A helical minibinder against a pyridoxamine 5'-phosphate oxidase family protein

The surface this binder covers belongs to a pyridoxamine 5'-phosphate oxidase family protein from Desulfovermiculus. It combines a stretch of beta strand with a neighbouring helix and loops, and mixes nonpolar side chains with charged ones. The binder, 65 residues long, meets it mainly through its second and third helices.

The target sequence, possibly a single domain, is MQIQDLPLEPRKREPSGEQEKAFLDRIRSFLGEQRTLILATCQDSVPTCNLMSFAPVPDGFSLVLVTPENSRKSKTLHRNGNVSLLVMDKAALAQDLKNGTAVTLNGRARAVVDQERLDLAEVFIRRNPDLEAFARHDQSTLFRIDIHHLVAVTNFQELTELTIQS

The starting binder is DIDEELEIVKNVLEEIESEGTPLADFYPDVLAQTIEKLEESDDEDEKEDIISGLFLLIFQYLTDD

Structure prediction before any mutation:
């Protein structure tokens, strides 16, 4: 039995300075390798999860999502912009959990309009060219999500938690 | 097989068009434009990506209600 080869508790890491910057760069790289995430929204204390396409935004620590204006998600986000996002390395989790990565991101969503909408649509389409019609549709709403906190689990039990100051 | 997967998508598009939900105008427009991109492609890797996008859009439609 290999119980002694596994940590009994997750190894918690609290990086600072250069370690924090390096870790955030690794998370940005990880996010750039993924096409989808699970979005958690909350209305009247009732949570809902949805599978979403996304793109990382090059400036800051932010993501862009697209949803139909008339969707329940859009209505919920307009009333409550607080979100949680789960991003997983689907290939590694399917085949080798000890090398898998899962990241929970907490952030604040806002609908984007005018030039910012046009710019972020191009960011989304560059990452998701197959979804160009979805992103450009005049009845789509684009949301920018600014991340203020993350928890990452890597190599099975290595846990890193950061608060991101803006 | 891409041809079989596309037929499934087209059947779902017809079903969406018949439903009369708030999203019944939105998703058929997006799906139809994306199908055109698939049918105009000569690149098999691109076709696989587009078909995956079509199924993702359908999944999002099914969970948006």
């Amino acid at each position: 039995m290999q119980i002694q080869d596994l940590p009994l508790e997750p190894r918690k890491r609290e990086p600072s300075g250069e370690q924090e910057k390096a870790f955030l760069d690794r998370i940005r790289s990880f996010l750039g390798e993924q096409r989808t995430l699970i979005l958690a929204t909350c209305q009247d204390s009732v949570p809902t999860c949805n599978l979403m396409s996304f793109a990382p935004v090059p400036d800051g620590f932010s993501l862009v999502l697209v949803t139909p204006e008339n969707s329940r998600k859009s209505k919920t986000l307009h009333r409550n912009g607080n979100v949680s996002l789960l991003v997983m390395d689907k290939a590694a989790l399917a085949q080798d959990l000890k090398n898998g990565t899962a990241v929970t991101l907490n952030g604040r969503a806002r609908a984007v309009v005018d030039q910012e909408r046009l710019d972020l649509a191009e960011v989304f389409i560059r990452r998701n060219p197959d979804l160009e019609a979805f992103a450009r549709h005049d009845q789509s709403t684009l949301f920018r999500i600014d991340i203020h906190h993350l928890v990452a689990v890597t190599n099975f039990q290595e846990l890193t938690e950061l608060t991101i100051q803006s | 097989d891409i041809d079989e997967e596309l037929e499934i998508v087209k059947n779902v598009l017809e079903e969406i068009e018949s439903e009369g939900t708030p999203l019944a105008d939105f998703y058929p427009d997006v799906l139809a434009q994306t199908i055109e991109k698939l049918e105009e492609s000569d690149d098999e890797d691109e076709k696989e990506d587009i078909i995956s996008g079509l199924f993702l859009l359908i999944f999002q439609y099914l969970t948006d209600d």

All structures and outcomes here are computed predictions of the interface, and none is measured. Each variant is made from the best design so far and compared with it.

What F26M+Y27Q produces is much weaker predicted binding. In the starting binder, Phe26 lies against the target's Pro68, Phe134, His137, Gln139 and Ser140, and Tyr27 also rests on Pro68. The variant cannot be placed reliably on the target. Exchanging both rings for flexible chains probably loosens this patch, though the two effects cannot be separated.

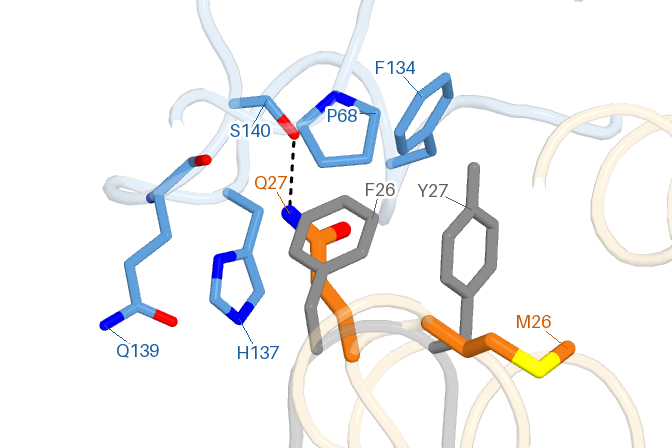
F26M+Y27Q beside target Pro68, Phe134, His137, Gln139 and Ser140, with old side chains gray, new ones orange and target residues blue. Each close-up shows one of several predicted models, with close polar atoms joined by dashes; the text goes by what most predictions agree on, which may be fewer bonds.

If Y27L+D64Y is made, the binder is expected to bind far worse. It gives up the Tyr27 ring at target Pro68, along with Asp64, which touches target Ser71 and forms a salt bridge with Lys73. Again no dependable complex emerges. The loss of Tyr27 is common to both variants, which suggests that it matters without proving it.

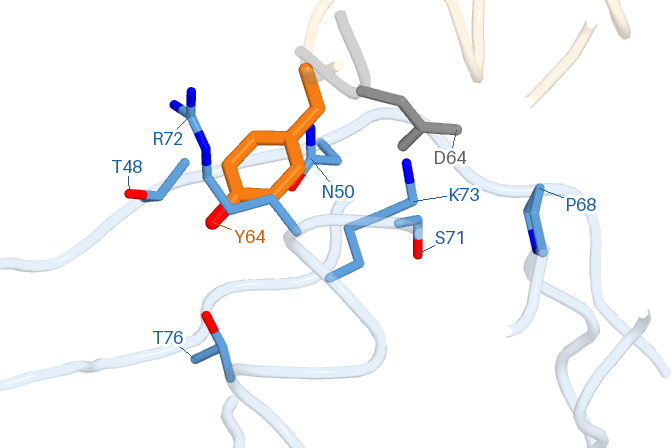
D64Y near target Ser71, Arg72 and Lys73.

Applied to the starting design, I50R disfavors binding in the model. The binder's Ile50 only grazes target Asp130. Arginine might seem a natural partner for that acid, but it merely brushes Pro129 and Asp130 and forms no salt bridge. The hydrogen bond from binder Lys37 to the Pro129 backbone also disappears. The new charge seems to arrive without a useful pairing.

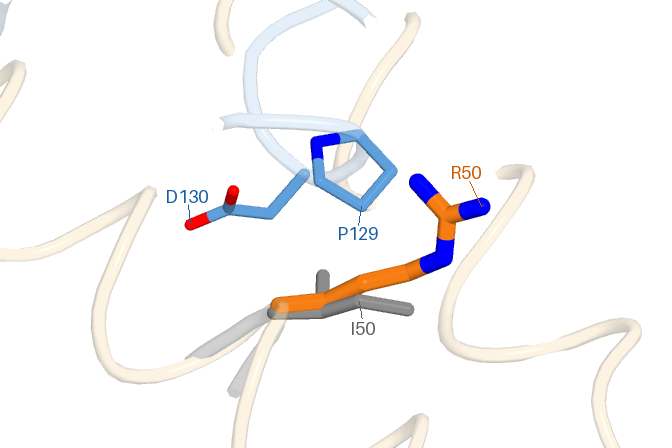
I50R beside target Pro129 and Asp130.

Following Q33F, the complex shows impaired predicted binding. Binder residue 33 lies against target Ala133 as either glutamine or phenylalanine, so the larger ring finds no new partner. The contacts do not explain the loss.

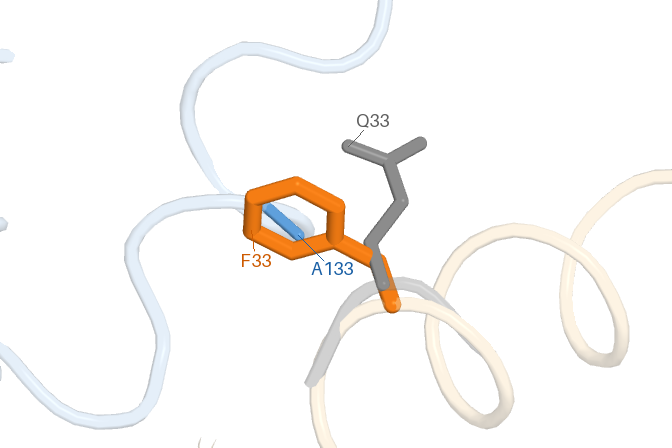
Q33F beside target Ala133.

The variant D49I comes out level in predicted affinity. The binder's Asp49 is at the fringe of target Asp130, and isoleucine settles more closely against it. Neither that contact nor the removal of an acid near another acid brings a discernible benefit.

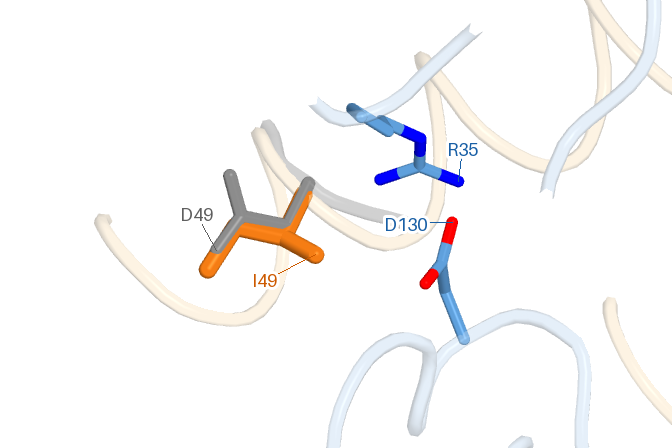
D49I with target Arg35 and Asp130.

In the binder, L57F+D64E greatly weakens predicted binding. Leu57 ordinarily nestles against target Leu131 and Phe134, while Asp64 pairs with Lys73. The variant has no trustworthy bound arrangement. Since glutamate keeps the charge, crowding by the new ring is a plausible cause, but neither replacement is tested alone.

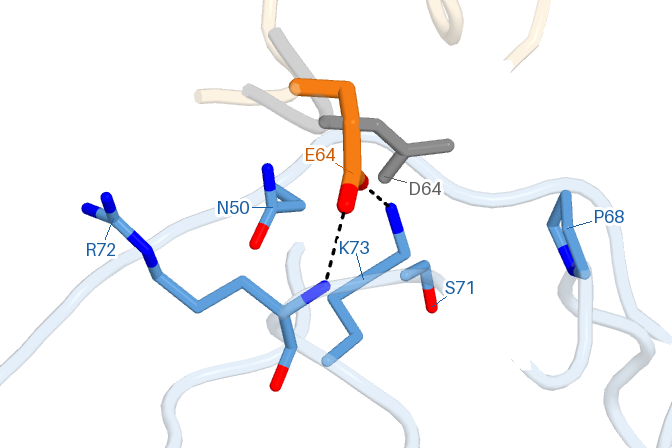
D64E near target Ser71, Arg72 and Lys73.

What I50L+T63Q produces is tighter predicted binding. Binder Leu50 presses against target Asp130, which isoleucine scarcely reached. Thr63 had a hydrogen bond to target Asn50; the longer Gln63 lies against that residue and bonds to the backbone of Leu51. The binder's Gln60 gains a bond to the same backbone, while Lys37 loses its bond to Pro129 and Leu56 eases away from Leu51. Glutamine's reach and amide group appear well suited to the target's strand, although the credit belongs to the pair. Both replacements are carried forward in the new best design so far.

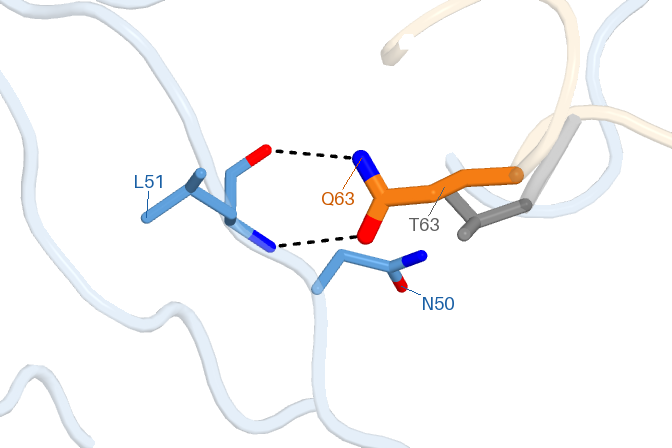
T63Q beside target Asn50 and Leu51.

If L50Q+L57V is made, the binder is predicted to bind worse. Gln50 only skims target Pro129 and Asp130. The shorter Val57 loses Phe134 and keeps just a light touch on Leu131. Both positions thus surrender close packing, and a new contact between binder Asp29 and target His137 evidently does not compensate.

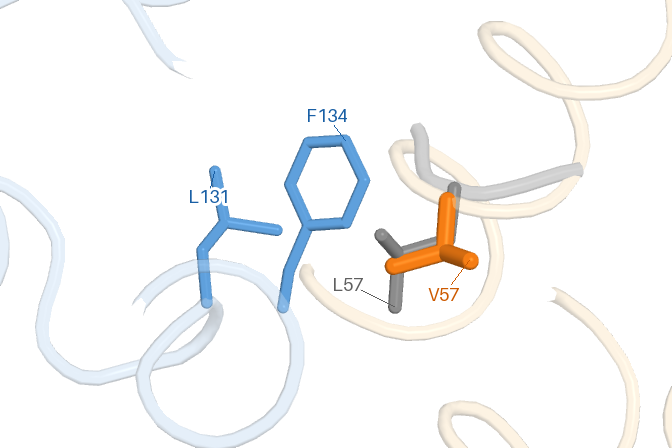
L57V beside target Leu131 and Phe134.

Applied to the best design so far, K37R is neutral for predicted binding. Binder Lys37 now forms a salt bridge with target Glu132. Arginine preserves it and adds a hydrogen bond to the Pro129 backbone, yet the extra bond makes no appreciable difference. Lysine stays.

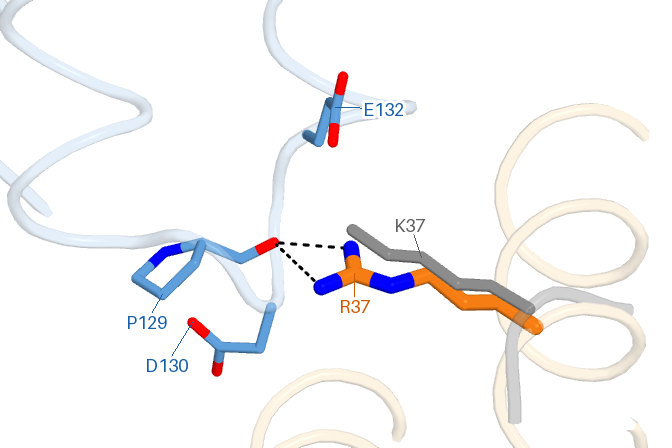
K37R with target Pro129, Asp130 and Glu132.

Following F26W+L56V, the modelled complex shows severely impaired binding. Binder Phe26 was seated among target Pro68, Phe134, His137 and Gln139, whereas Leu56 had only glancing contact with Ser53 and Leu131. No convincing placement is found for the variant. Tryptophan may be too large for the site, or valine, a poor helix former, may unsettle the third helix.

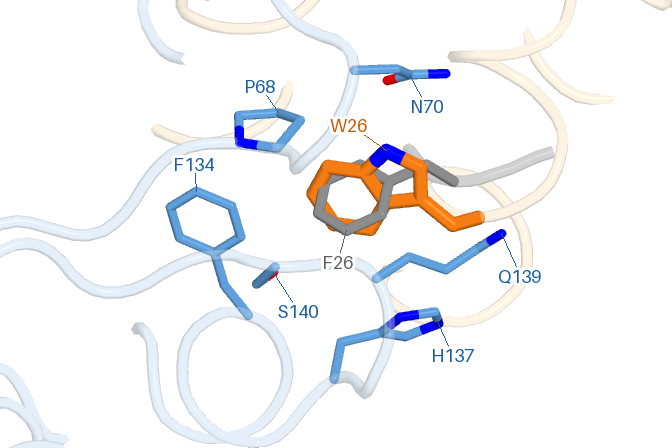
F26W among target Pro68, Phe134, His137 and Gln139.

The variant D64G holds its predicted affinity. Glycine makes no lasting contact with the target, but the binder's neighbouring Asp65 takes over the salt bridge to Lys73. Asp64 therefore seems dispensable when another acid can stand in. The replacement is not kept.

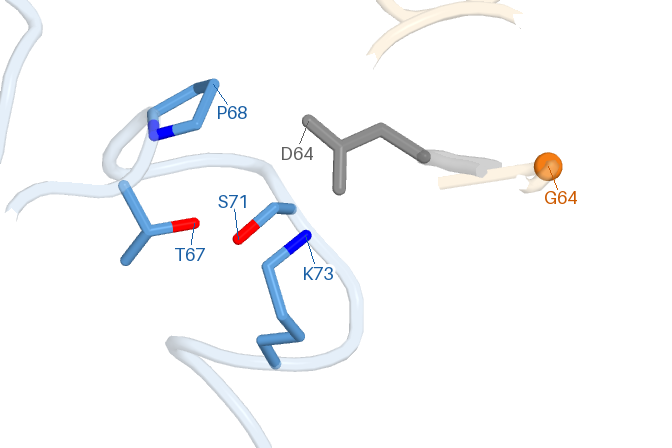
D64G near target Ser71 and Lys73.

In the binder, F26I leaves predicted binding essentially as it is. Isoleucine meets the same target residues as phenylalanine, and Ser140 as well. Nearby, binder Leu23 leaves Pro68, the backbone of Pro22 bonds to target Asn70, and Asp29 contacts His137. The site apparently accepts a suitably shaped nonpolar group without requiring a ring. Phe26 is retained.

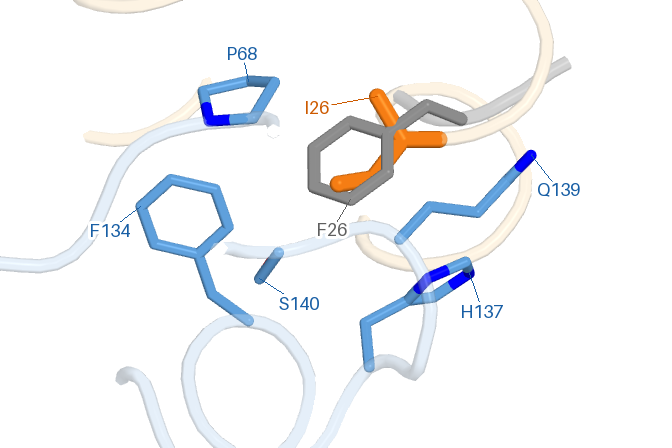
F26I among target Pro68, Phe134, His137, Gln139 and Ser140.

What D64K produces is weaker predicted binding. The salt bridge to target Lys73 is lost, and the new lysine finds no stable partner. Hydrogen bonds appear from binder Gln63 to target Asn50 and from Asp65 to the backbone of Arg72 and Lys73, but no replacement salt bridge forms. Because glycine is tolerated here, the likely problem is a positive charge beside an already positive patch.

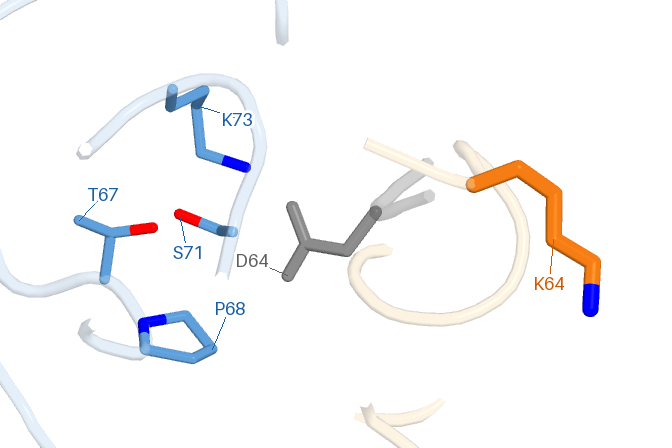
D64K near target Ser71 and Lys73.

If S52G is made, the binder should bind about equally well, according to the model. Binder residue 52 has only marginal contact with target Asp130 either way, so the serine side chain probably contributes little. The design stays as it was.

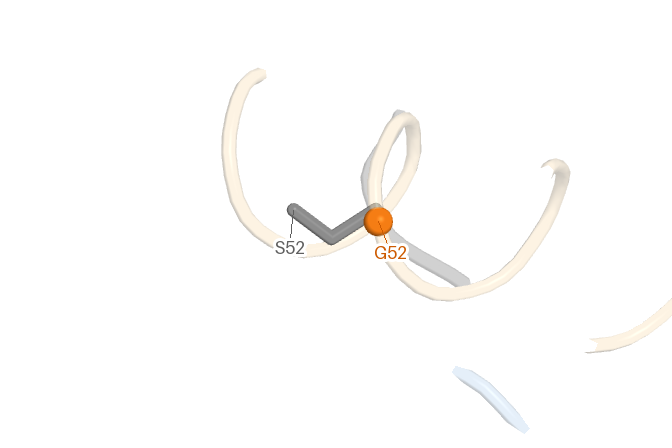
S52G, with no target residue near enough to be drawn.

Applied to the best design so far, Q60Y favors predicted binding. Binder Gln60 offered a hydrogen bond to the backbone of target Leu51. Tyrosine instead lies along Leu51, Met52 and Ser53, and forms hydrogen bonds with both the backbone and the side chain of Ser53. A broad ring tipped with a hydroxyl seems to suit a strand that presents nonpolar surface and polar groups together. This single replacement is carried forward.

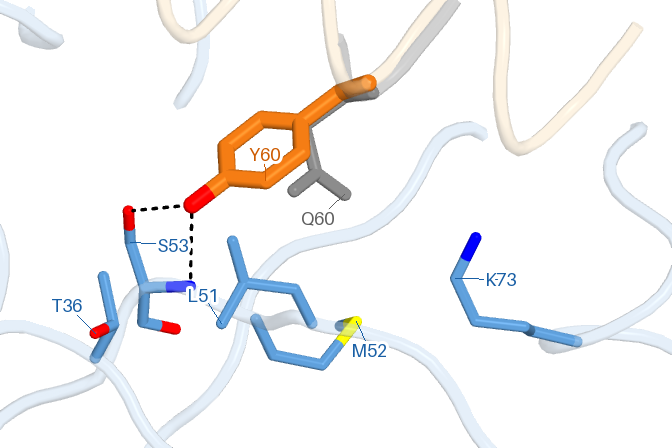
Q60Y beside target Leu51, Met52 and Ser53.

Following K37R, now alongside Tyr60, the complex shows virtually unchanged predicted binding. As before, arginine keeps the salt bridge to target Glu132 and adds a bond to the Pro129 backbone. Either basic residue appears adequate, and lysine remains.

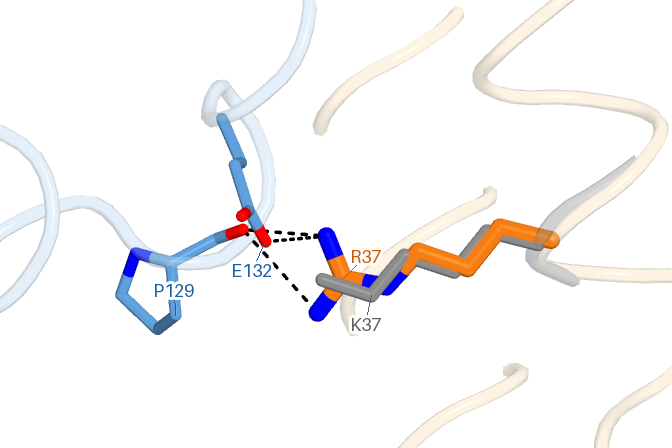
K37R with target Pro129 and Glu132.

The variant D49S gives about the same predicted affinity. Serine, like aspartate, hardly reaches target Asp130. Together with the isoleucine result, this marks binder position 49 as a tolerant edge of the interface, and the replacement is not kept.

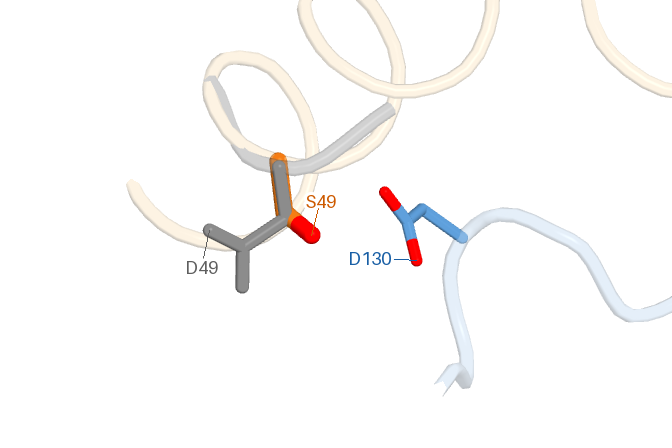
D49S beside target Asp130.

The best design overall carries I50L+Q60Y+T63Q. It has a confidently modelled interface and is predicted to bind far better than the starting binder.

Its sequence is DIDEELEIVKNVLEEIESEGTPLADFYPDVLAQTIEKLEESDDEDEKEDLISGLFLLIFYYLQDD

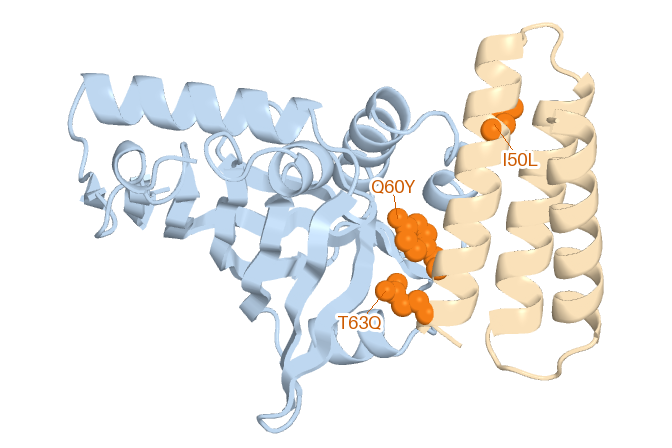
The final complex, with the target pale blue, the binder pale orange and side chains that differ from the start shown as orange spheres.

The predictions favor a binder that covers the target's nonpolar patches closely and makes hydrogen bonds to its strand. Along target residues 50 to 53, that means tyrosine at binder position 60, with Phe59 against Leu51. It also means glutamine at 63, whose benefit is seen only together with leucine at 50, against target Asp130. Around target Pro68 and Phe134, binder position 26 takes phenylalanine or isoleucine, supported by Leu23, Tyr27 and Val30. Leu57 covers target Leu131 and Phe134. Tyr27 and Leu57 are prudently kept, as is a residue smaller than tryptophan at 26, though that evidence comes from paired replacements.

At the edges, the predictions are compatible with lysine or arginine at binder position 37, facing target Glu132, and with an acid at 64 or 65, facing Lys73. Binder positions 49 and 52 are indifferent to the replacements tried. The models disfavor lysine at 64, arginine at 50 and phenylalanine at 33.